Q: An arginine on a strand stands out at this site on the target, a carboxypeptidase regulatory-like domain-containing protein from a Vulcanimicrobiota bacterium. The binder is an antibody Fv.

Target: MKLWGLAILLLLGSLGANGGCSDPTHIGVQDYGSVTGRVIDAKTNRPINTATVSVGTTVTATTDTLGAFTLGNVPAGDQPVTVSAAGYVTQTVEAKVSKGQTTQMDYIKLTPSS

Starting design: VH: QVQLQESGPGLVKPSETLSLTCTVSGGSISGRDYFWGWIRQPPGKGLEWIGSIDQYRLPEYNPSLKSRVTISVDTSKNQFSLKMNSMTAADTAVYYCARQRILSDSSTGGILYSYFDYWGQGTLVTVSS VL: QSALTQPPSVSGAPGQRVAISCTGSSANIGGGYPVHWYQQLPRTAPKLLIYGNSNRPSGVPDRFSGSQSGTSASLVITGLQPEDEADYFCQSNYNTPFESVFGTGTKVTVL

A model of the two together, with the target as the first chain:
Amino acid sequence: MKLWGLAILLLLGSLGANGGCSDPTHIGVQDYGSVTGRVIDAKTNRPINTATVSVGTTVTATTDTLGAFTLGNVPAGDQPVTVSAAGYVTQTVEAKVSKGQTTQMDYIKLTPSS
Amino acid sequence: QVQLQESGPGLVKPSETLSLTCTVSGGSISGRDYFWGWIRQPPGKGLEWIGSIDQYRLPEYNPSLKSRVTISVDTSKNQFSLKMNSMTAADTAVYYCARQRILSDSSTGGILYSYFDYWGQGTLVTVSS
Amino acid sequence: QSALTQPPSVSGAPGQRVAISCTGSSANIGGGYPVHWYQQLPRTAPKLLIYGNSNRPSGVPDRFSGSQSGTSASLVITGLQPEDEADYFCQSNYNTPFESVFGTGTKVTVL
């Protein structure tokens, strides 16, 4: 029962040591932070409106008219931040997320796909 | 009418950190159309943009100063602040806070741009031993 | 960041016309960013005079006008008055709309 192996975790479906960001010694407490940044066109340096910024499948936000985004409830640790927008090559950039902190990323520059 | 007022020490020792605060009155620092900026002017010289911060606490910095500058916001006090590390005599200047408008319009082909529409009175910071 | 280039000084008699140039590069004015102008009276803070190349805020007299062409901009003062004696700074963006750059400044002297 205390084994976080894939076979046991399939029964619980939520807390796994193999793919999760949680520390098993702190069951029932998940450390979270926030991520902010700005998404711009790599050629023109103009902000990209309505770009999708995500960590995994459940933490998502879209950029505003100034290319700004805020992701809340991001699990602590090194997190891959995926940024996509119509007409651009999708990019993944790592963010180091600390409990209760907001991490500001450098400009995320998307390259036009054509 | 929006008014801005700088406060902080007028004298800073070499190698120490400058800490300034701008108090905003007659308007909210949380408004979505504005950034809040710091500009400095060495005596008898021109203006240099230091950095700005938006309503989401997302700062932008002059690349030549970025390594030693931090701008922050305290929305509960309607204030924003400047910290500048490792001060030298070359950092002696009048420091201004300013409201920064950011917009686009059709006359520029939709190019996004910004300018500083309201300024504080400025505060002289002297770096001297 | 390189400053926008302005002449150090210009002068004129009362009633005359003076012009102040502001010269940049493809990274700023030439990249399509408009030019803004500030008036700084002696021992005072700068005050917005012109924004978006040619727009006057409320309360700025129509004897002040701005224009932009290529990598350069110009502020024109017609009907020069003694109270126009001040420093004038241009400003634009640099590379992105989030980075700002000022001109070197021009002292206007009224003879």
């Amino acid at each position: 029962m205390k084994l976080w192996g894939l076979a046991i975790l399939l029964l619980l479906g939520s807390l796994g040591a193999n793919g999760g960001c949680s520390d098993p010694t702190h069951i029932g407490v998940q450390d979270y932070g926030s991520v902010t940044g700005r998404v711009i066109d790599a050629k023109t340096n103009r902000p990209i409106n309505t770009a999708t910024v995500s960590v995994g499948t459940t933490v998502t936000a879209t950029t505003d008219t100034l290319g700004a985004f805020t992701l809340g409830n991001v699990p602590a640790g090194d997190q891959p931040v995926t940024v996509s927008a119509a007409g651009y090559v999708t990019q993944t950039v790592e963010a180091k997320v600390s409990k209760g902190q907001t991490t500001q990323m450098d400009y995320i520059k998307l390259t036009p796909s054509s | 009418q929006v008014q801005l007022q700088e406060s902080g020490p007028g004298l800073v020792k070499p190698s120490e950190t400058l800490s300034l605060t701008c108090t905003v009155s007659g308007g909210s620092i949380s408004g979505r159309d504005y950034f809040w900026g710091w500009i400095r002017q060495p005596p008898g010289k021109g203006l240099e943009w230091i950095g700005s911060i938006d309503q989401y606490r997302l700062p932008e910095y002059n690349p030549s100063l970025k390594s030693r500058v931090t701008i922050s916001v305290d929305t509960s006090k309607n204030q924003f602040s400047l910290k500048m590390n490792s001060m030298t005599a070359a950092d002696t200047a009048v420091y201004y806070c300013a409201r920064q408008r950011i917009l686009s319009d059709s006359s520029t082909g939709g190019i996004l741009y910004s300018y500083f529409d309201y300024w504080g009175q400025g505060t002289l910071v002297t770096v001297s031993s | 960041q390189s400053a926008l280039t302005q002449p150090p000084s210009v002068s004129g008699a009362p009633g005359q016309r003076v012009a102040i140039s502001c010269t940049g590069s493809s990274a700023n004015i030439g990249g399509g960013y408009p030019v803004h102008w500030y008036q700084q009276l002696p021992r005072t803070a700068p005050k917005l005079l012109i924004y978006g190349n040619s727009n006057r805020p409320s309360g700025v007299p129509d004897r002040f006008s701005g224009s932009q062409s290529g990598t350069s901009a110009s502020l024109v003062i017609t009907g020069l008055q003694p109270e126009d004696e001040a420093d004038y700074f241009c400003q634009s963006n640099y590379n992105t709309p989030f980075e700002s750059v000022f001109g070197t400044g021009t002292k206007v002297t009224v003879l």

How should I read the comparisons?

A: Every structure and outcome here is computed, and none reflects a measured affinity. HC and LC mark the binder's heavy and light chains, each numbered sequentially. Unprefixed residues, like that arginine, R38, are the target's.

Q: HC E60 in CDR-H2 forms a salt bridge with R38 and a hydrogen bond with Y107. Does HC E60Y make the binder stickier?

A: No, it is predicted to be far less sticky. Tyrosine lies against both residues and hydrogen-bonds to R38, but probably cannot make up for the lost charge pairing.

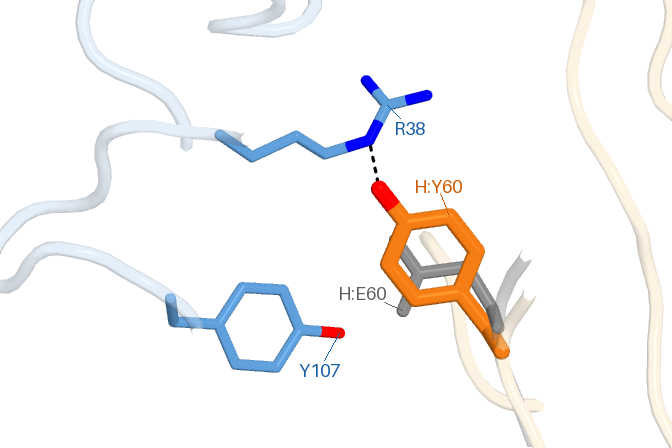
HC E60Y beside R38 and Y107, with the old side chain gray, the new one orange and the target's residues blue. These views use one predicted model apiece and draw its polar contacts as dashes; some don't hold up in repeat predictions, and the text doesn't count them.

Q: LC T96 in CDR-L3 rests against N45. True or false: LC T96Y weakens binding.

A: True, predicted binding is much weaker. Tyrosine only grazes N45, P47 and L66, and LC F98 loses P47. The ring may be too bulky to settle here.

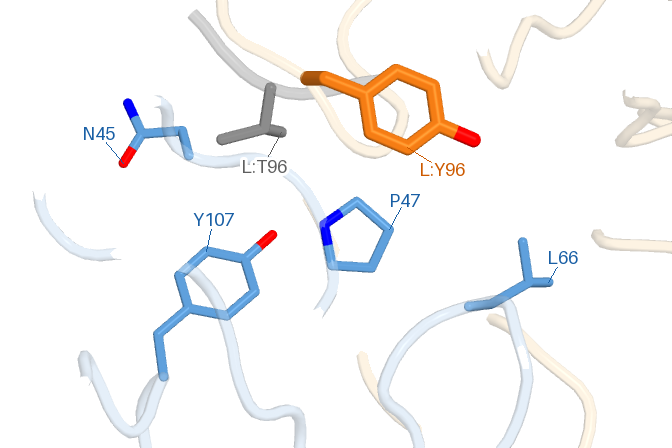
LC T96Y near N45, P47, L66 and Y107.

Q: Is binding impaired by LC T96S, a smaller residue at that same N45 contact?

A: Yes, severely, in the prediction. Serine just brushes N45 and Y107, and HC F35 loses L66. Since larger and smaller residues both fare badly, threonine's compact, branched shape probably matters.

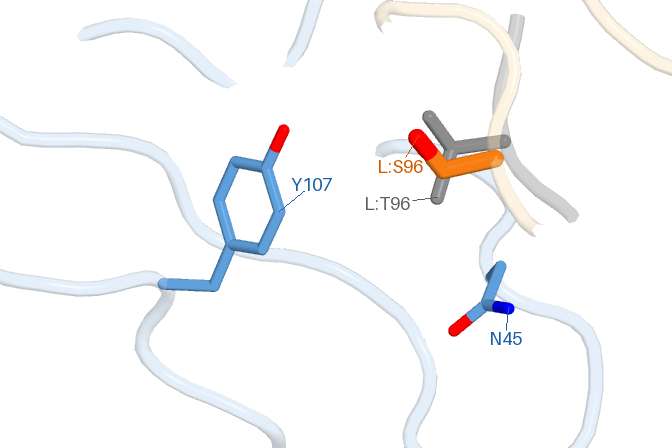
LC T96S near N45 and Y107.

Q: LC F98 nestles against R38, P47 and L66. True or false: LC F98R changes binding very little.

A: False; modelled binding deteriorates sharply, and no reliable binding arrangement emerges. Arginine likely suits neither the nonpolar P47 and L66 nor the positive R38.

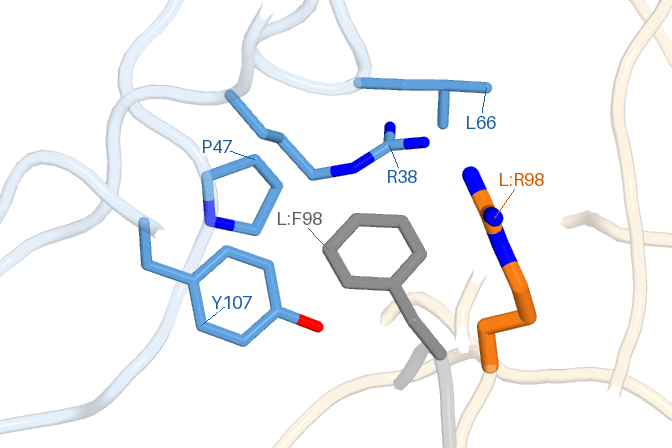
LC F98R overlaid on the earlier design's pose, with R38, P47, L66 and Y107.

Q: HC Y56 in CDR-H2 hardly reaches D64. Which direction does binding move with HC Y56R?

A: Upward, by prediction, so this becomes the current lead. Arginine forms a salt bridge with D64 and leans on A68, while HC L58 gains T36. Supplying an opposite charge for D64 plausibly explains the gain.

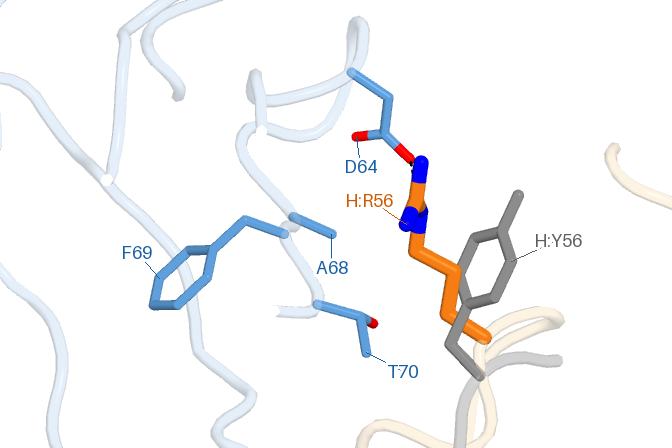
HC Y56R with D64, A68, F69 and T70.

Q: HC F35 in CDR-H1 contacts R38 and L66. Tell me plainly whether HC F35L helps or harms.

A: It harms predicted binding. Leucine loses L66 and scarcely meets R38, suggesting that the larger ring is needed to span them.

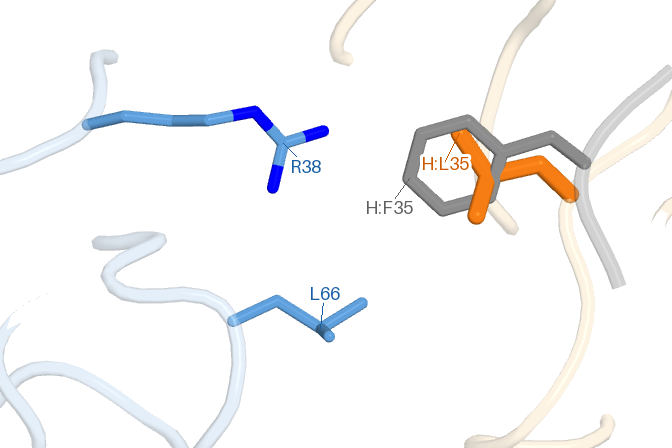
HC F35L with R38 and L66.

Q: HC E60 engages R38 and Y107, HC L112 in CDR-H3 covers P47 and L66, and LC F98 meets R38, P47 and L66. Does HC E60Y/L112T with LC F98L make the binder stickier?

A: No, the prediction is far less sticky, with no dependable placement on the target. HC E60Y is already costly alone, and the other mutations' shares cannot be separated.

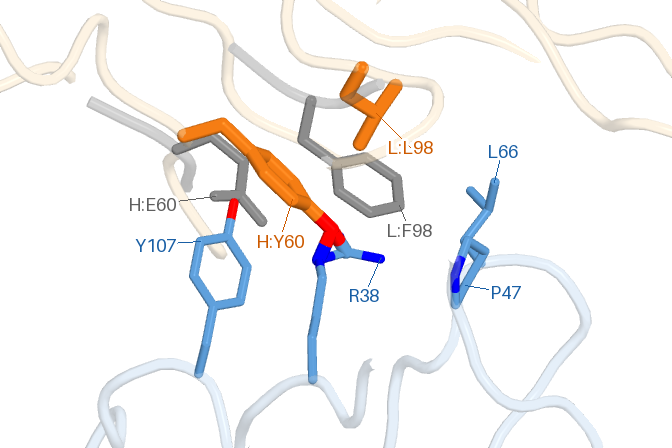
HC E60Y and LC F98L with R38, P47, L66 and Y107.

Q: HC D54 in CDR-H2 also forms a salt bridge with R38. True or false: HC D54W weakens binding.

A: True, computed binding is weaker. Tryptophan trades that bridge for contact with D64 and L66, and HC R56 loses A68. Its bulk may disturb the loop.

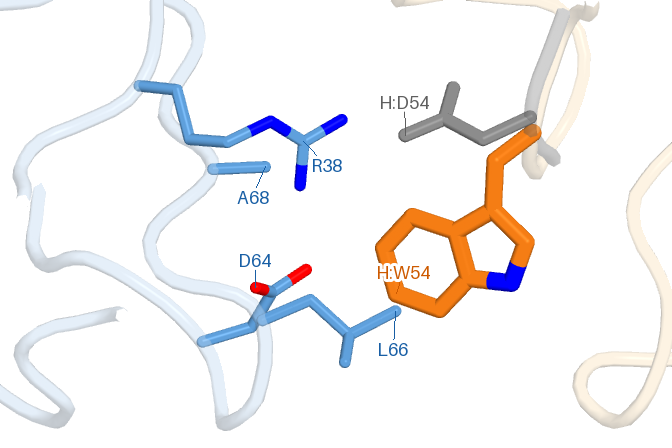
HC D54W with R38, D64, L66 and A68.

Q: Is binding impaired by HC D54S, at the same R38 bridge?

A: No, predicted binding is preserved, and the current lead stays. Serine makes no lasting target contact, and HC L58 loses R38. The bridge seems dispensable in this design, so its loss alone is unlikely to explain the tryptophan result.

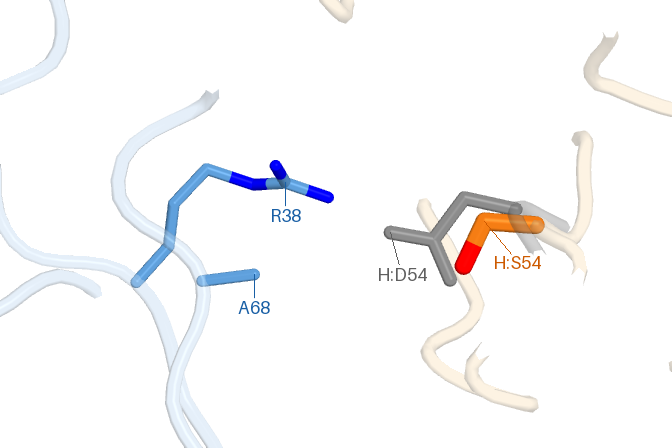
HC D54S near R38 and A68.

Q: HC L58 lies across T36, G37, R38 and Q104, LC P97 touches P47, and LC F98 meets R38, P47 and L66. True or false: HC L58P with LC P97M/F98M changes binding very little.

A: False; predicted binding falls steeply, and the complex has no trustworthy geometry. Losing the LC F98 ring is one possible cause, but this design isolates no mutation.

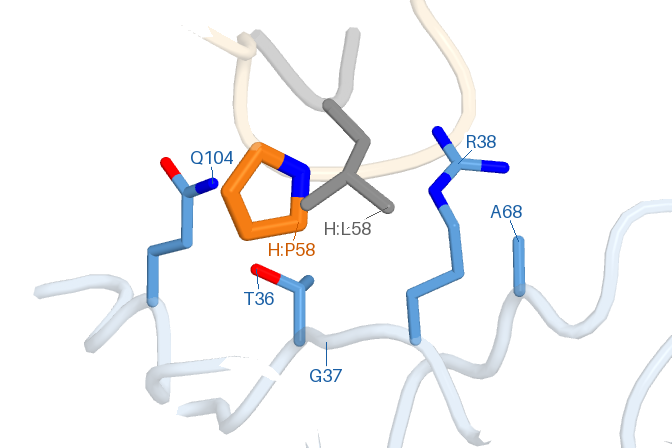
HC L58P overlaid on the earlier design's pose, with T36, G37, R38, A68 and Q104.

Q: Which direction does binding move with LC P97L, at the P47 contact?

A: Nowhere; it is predicted to stay flat, and the mutation is not kept. Leucine also touches P47, so either nonpolar side chain apparently serves. Nearby, LC F98 exchanges P47 for Y107 and HC L112 loses L66.

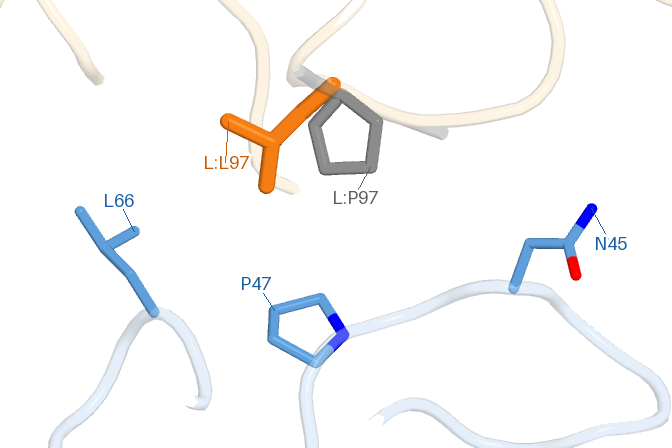
LC P97L with N45, P47 and L66.

Q: Tell me plainly whether HC L58P alone helps or harms, where leucine covers T36, G37, R38 and Q104.

A: Neither, really, in the prediction, so leucine stays. Proline keeps G37 and Q104 and makes a backbone hydrogen bond to R38. HC D54 and HC R56 lose their salt bridges, but HC R57 pairs with D64, perhaps compensating despite approaching the like-charged R38. The earlier combination's drop therefore seems to require its LC mutations.

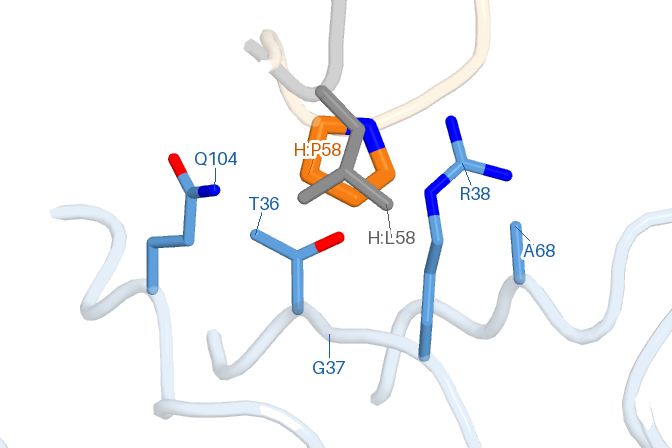
HC L58P with T36, G37, R38, A68 and Q104.

Q: HC P59 rests on Q104 and hydrogen-bonds to it through the backbone. Does HC P59S make the binder stickier?

A: Yes, it is predicted to be stickier and becomes the current lead. Serine keeps the backbone bond and adds a side-chain bond to Q104. The binder also shifts, bringing LC F98 against Y107, and either change could contribute.

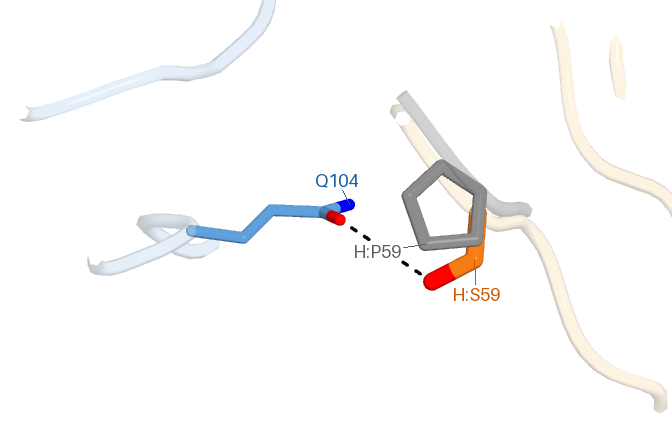
HC P59S beside Q104.

Q: HC L58 now touches T36, G37, R38, A68 and Q104, HC E60 holds R38 and Y107, and HC T108 in CDR-H3 has no stable contact. True or false: HC L58I/E60D/T108S weakens binding.

A: False, predicted binding is stronger, and all three mutations join the current lead. Isoleucine retains leucine's partners except Q104, aspartate keeps the salt bridge and hydrogen bond, and serine stays unengaged. The binder shifts again: HC F35 gains R38 and LC P97 gains P47, while HC S59 loses its side-chain bond. The overall fit may be better, but no single mutation can be credited.

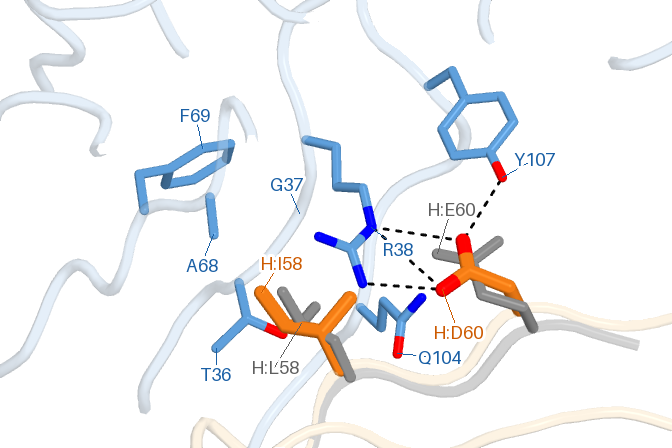
HC L58I/E60D with T36, G37, R38, A68, Q104 and Y107.

Q: HC D54 still pairs with R38. Is binding impaired by HC D54N?

A: Yes, the prediction shows it impaired. Asparagine finds no steady partner, and contacts with R38, G37 and P47 slip elsewhere. The charge may matter more in this shifted arrangement, but the contacts do not settle why serine is tolerated in the earlier one.

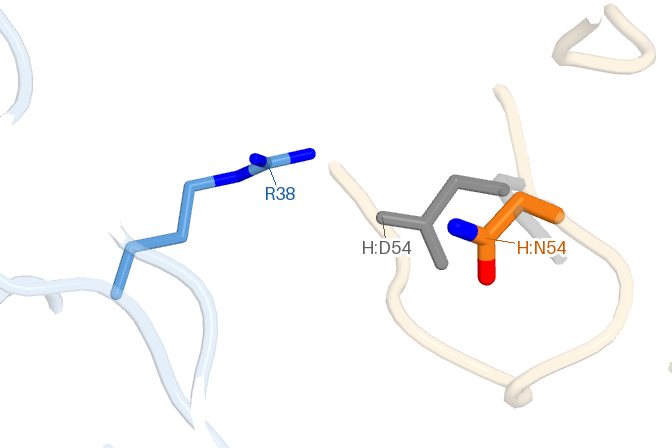
HC D54N near R38.

Q: Which design is best overall?

A: The one carrying HC Y56R/L58I/P59S/E60D/T108S. It is predicted to bind far better than the start, with a confidently modelled interface.

Final design: VH: QVQLQESGPGLVKPSETLSLTCTVSGGSISGRDYFWGWIRQPPGKGLEWIGSIDQRRISDYNPSLKSRVTISVDTSKNQFSLKMNSMTAADTAVYYCARQRILSDSSSGGILYSYFDYWGQGTLVTVSS VL: QSALTQPPSVSGAPGQRVAISCTGSSANIGGGYPVHWYQQLPRTAPKLLIYGNSNRPSGVPDRFSGSQSGTSASLVITGLQPEDEADYFCQSNYNTPFESVFGTGTKVTVL

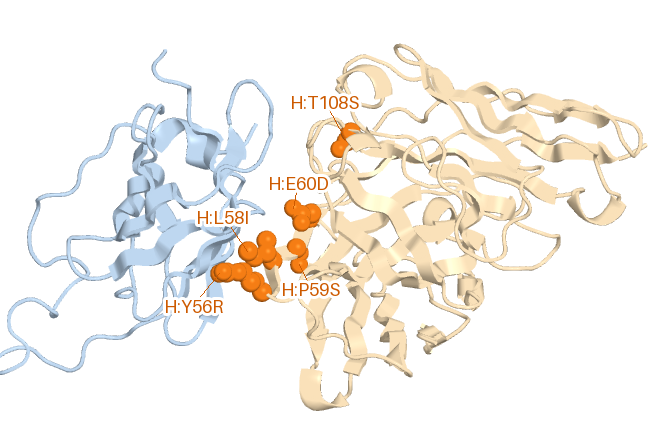
The final complex, with the target pale blue, the binder pale orange and side chains differing from the start as orange spheres.

Q: What does this target want from a binder?

A: The predictions favor matched charges around nonpolar contacts. R38 suits an acid at HC 60, supported by HC D54, whose importance varies between designs. D64 suits arginine at HC 56. Aromatic HC F35 and LC F98 meet R38 and L66, while HC L112 and LC P97 help cover P47. The best design lays HC I58 across T36 through R38, with HC S59 bonding to Q104 through its backbone and compact LC T96 against N45.

The predictions argue against tyrosine at HC 60, tryptophan or asparagine at HC 54, shrinking HC F35, putting a positive charge at LC 98, and making LC T96 larger or smaller.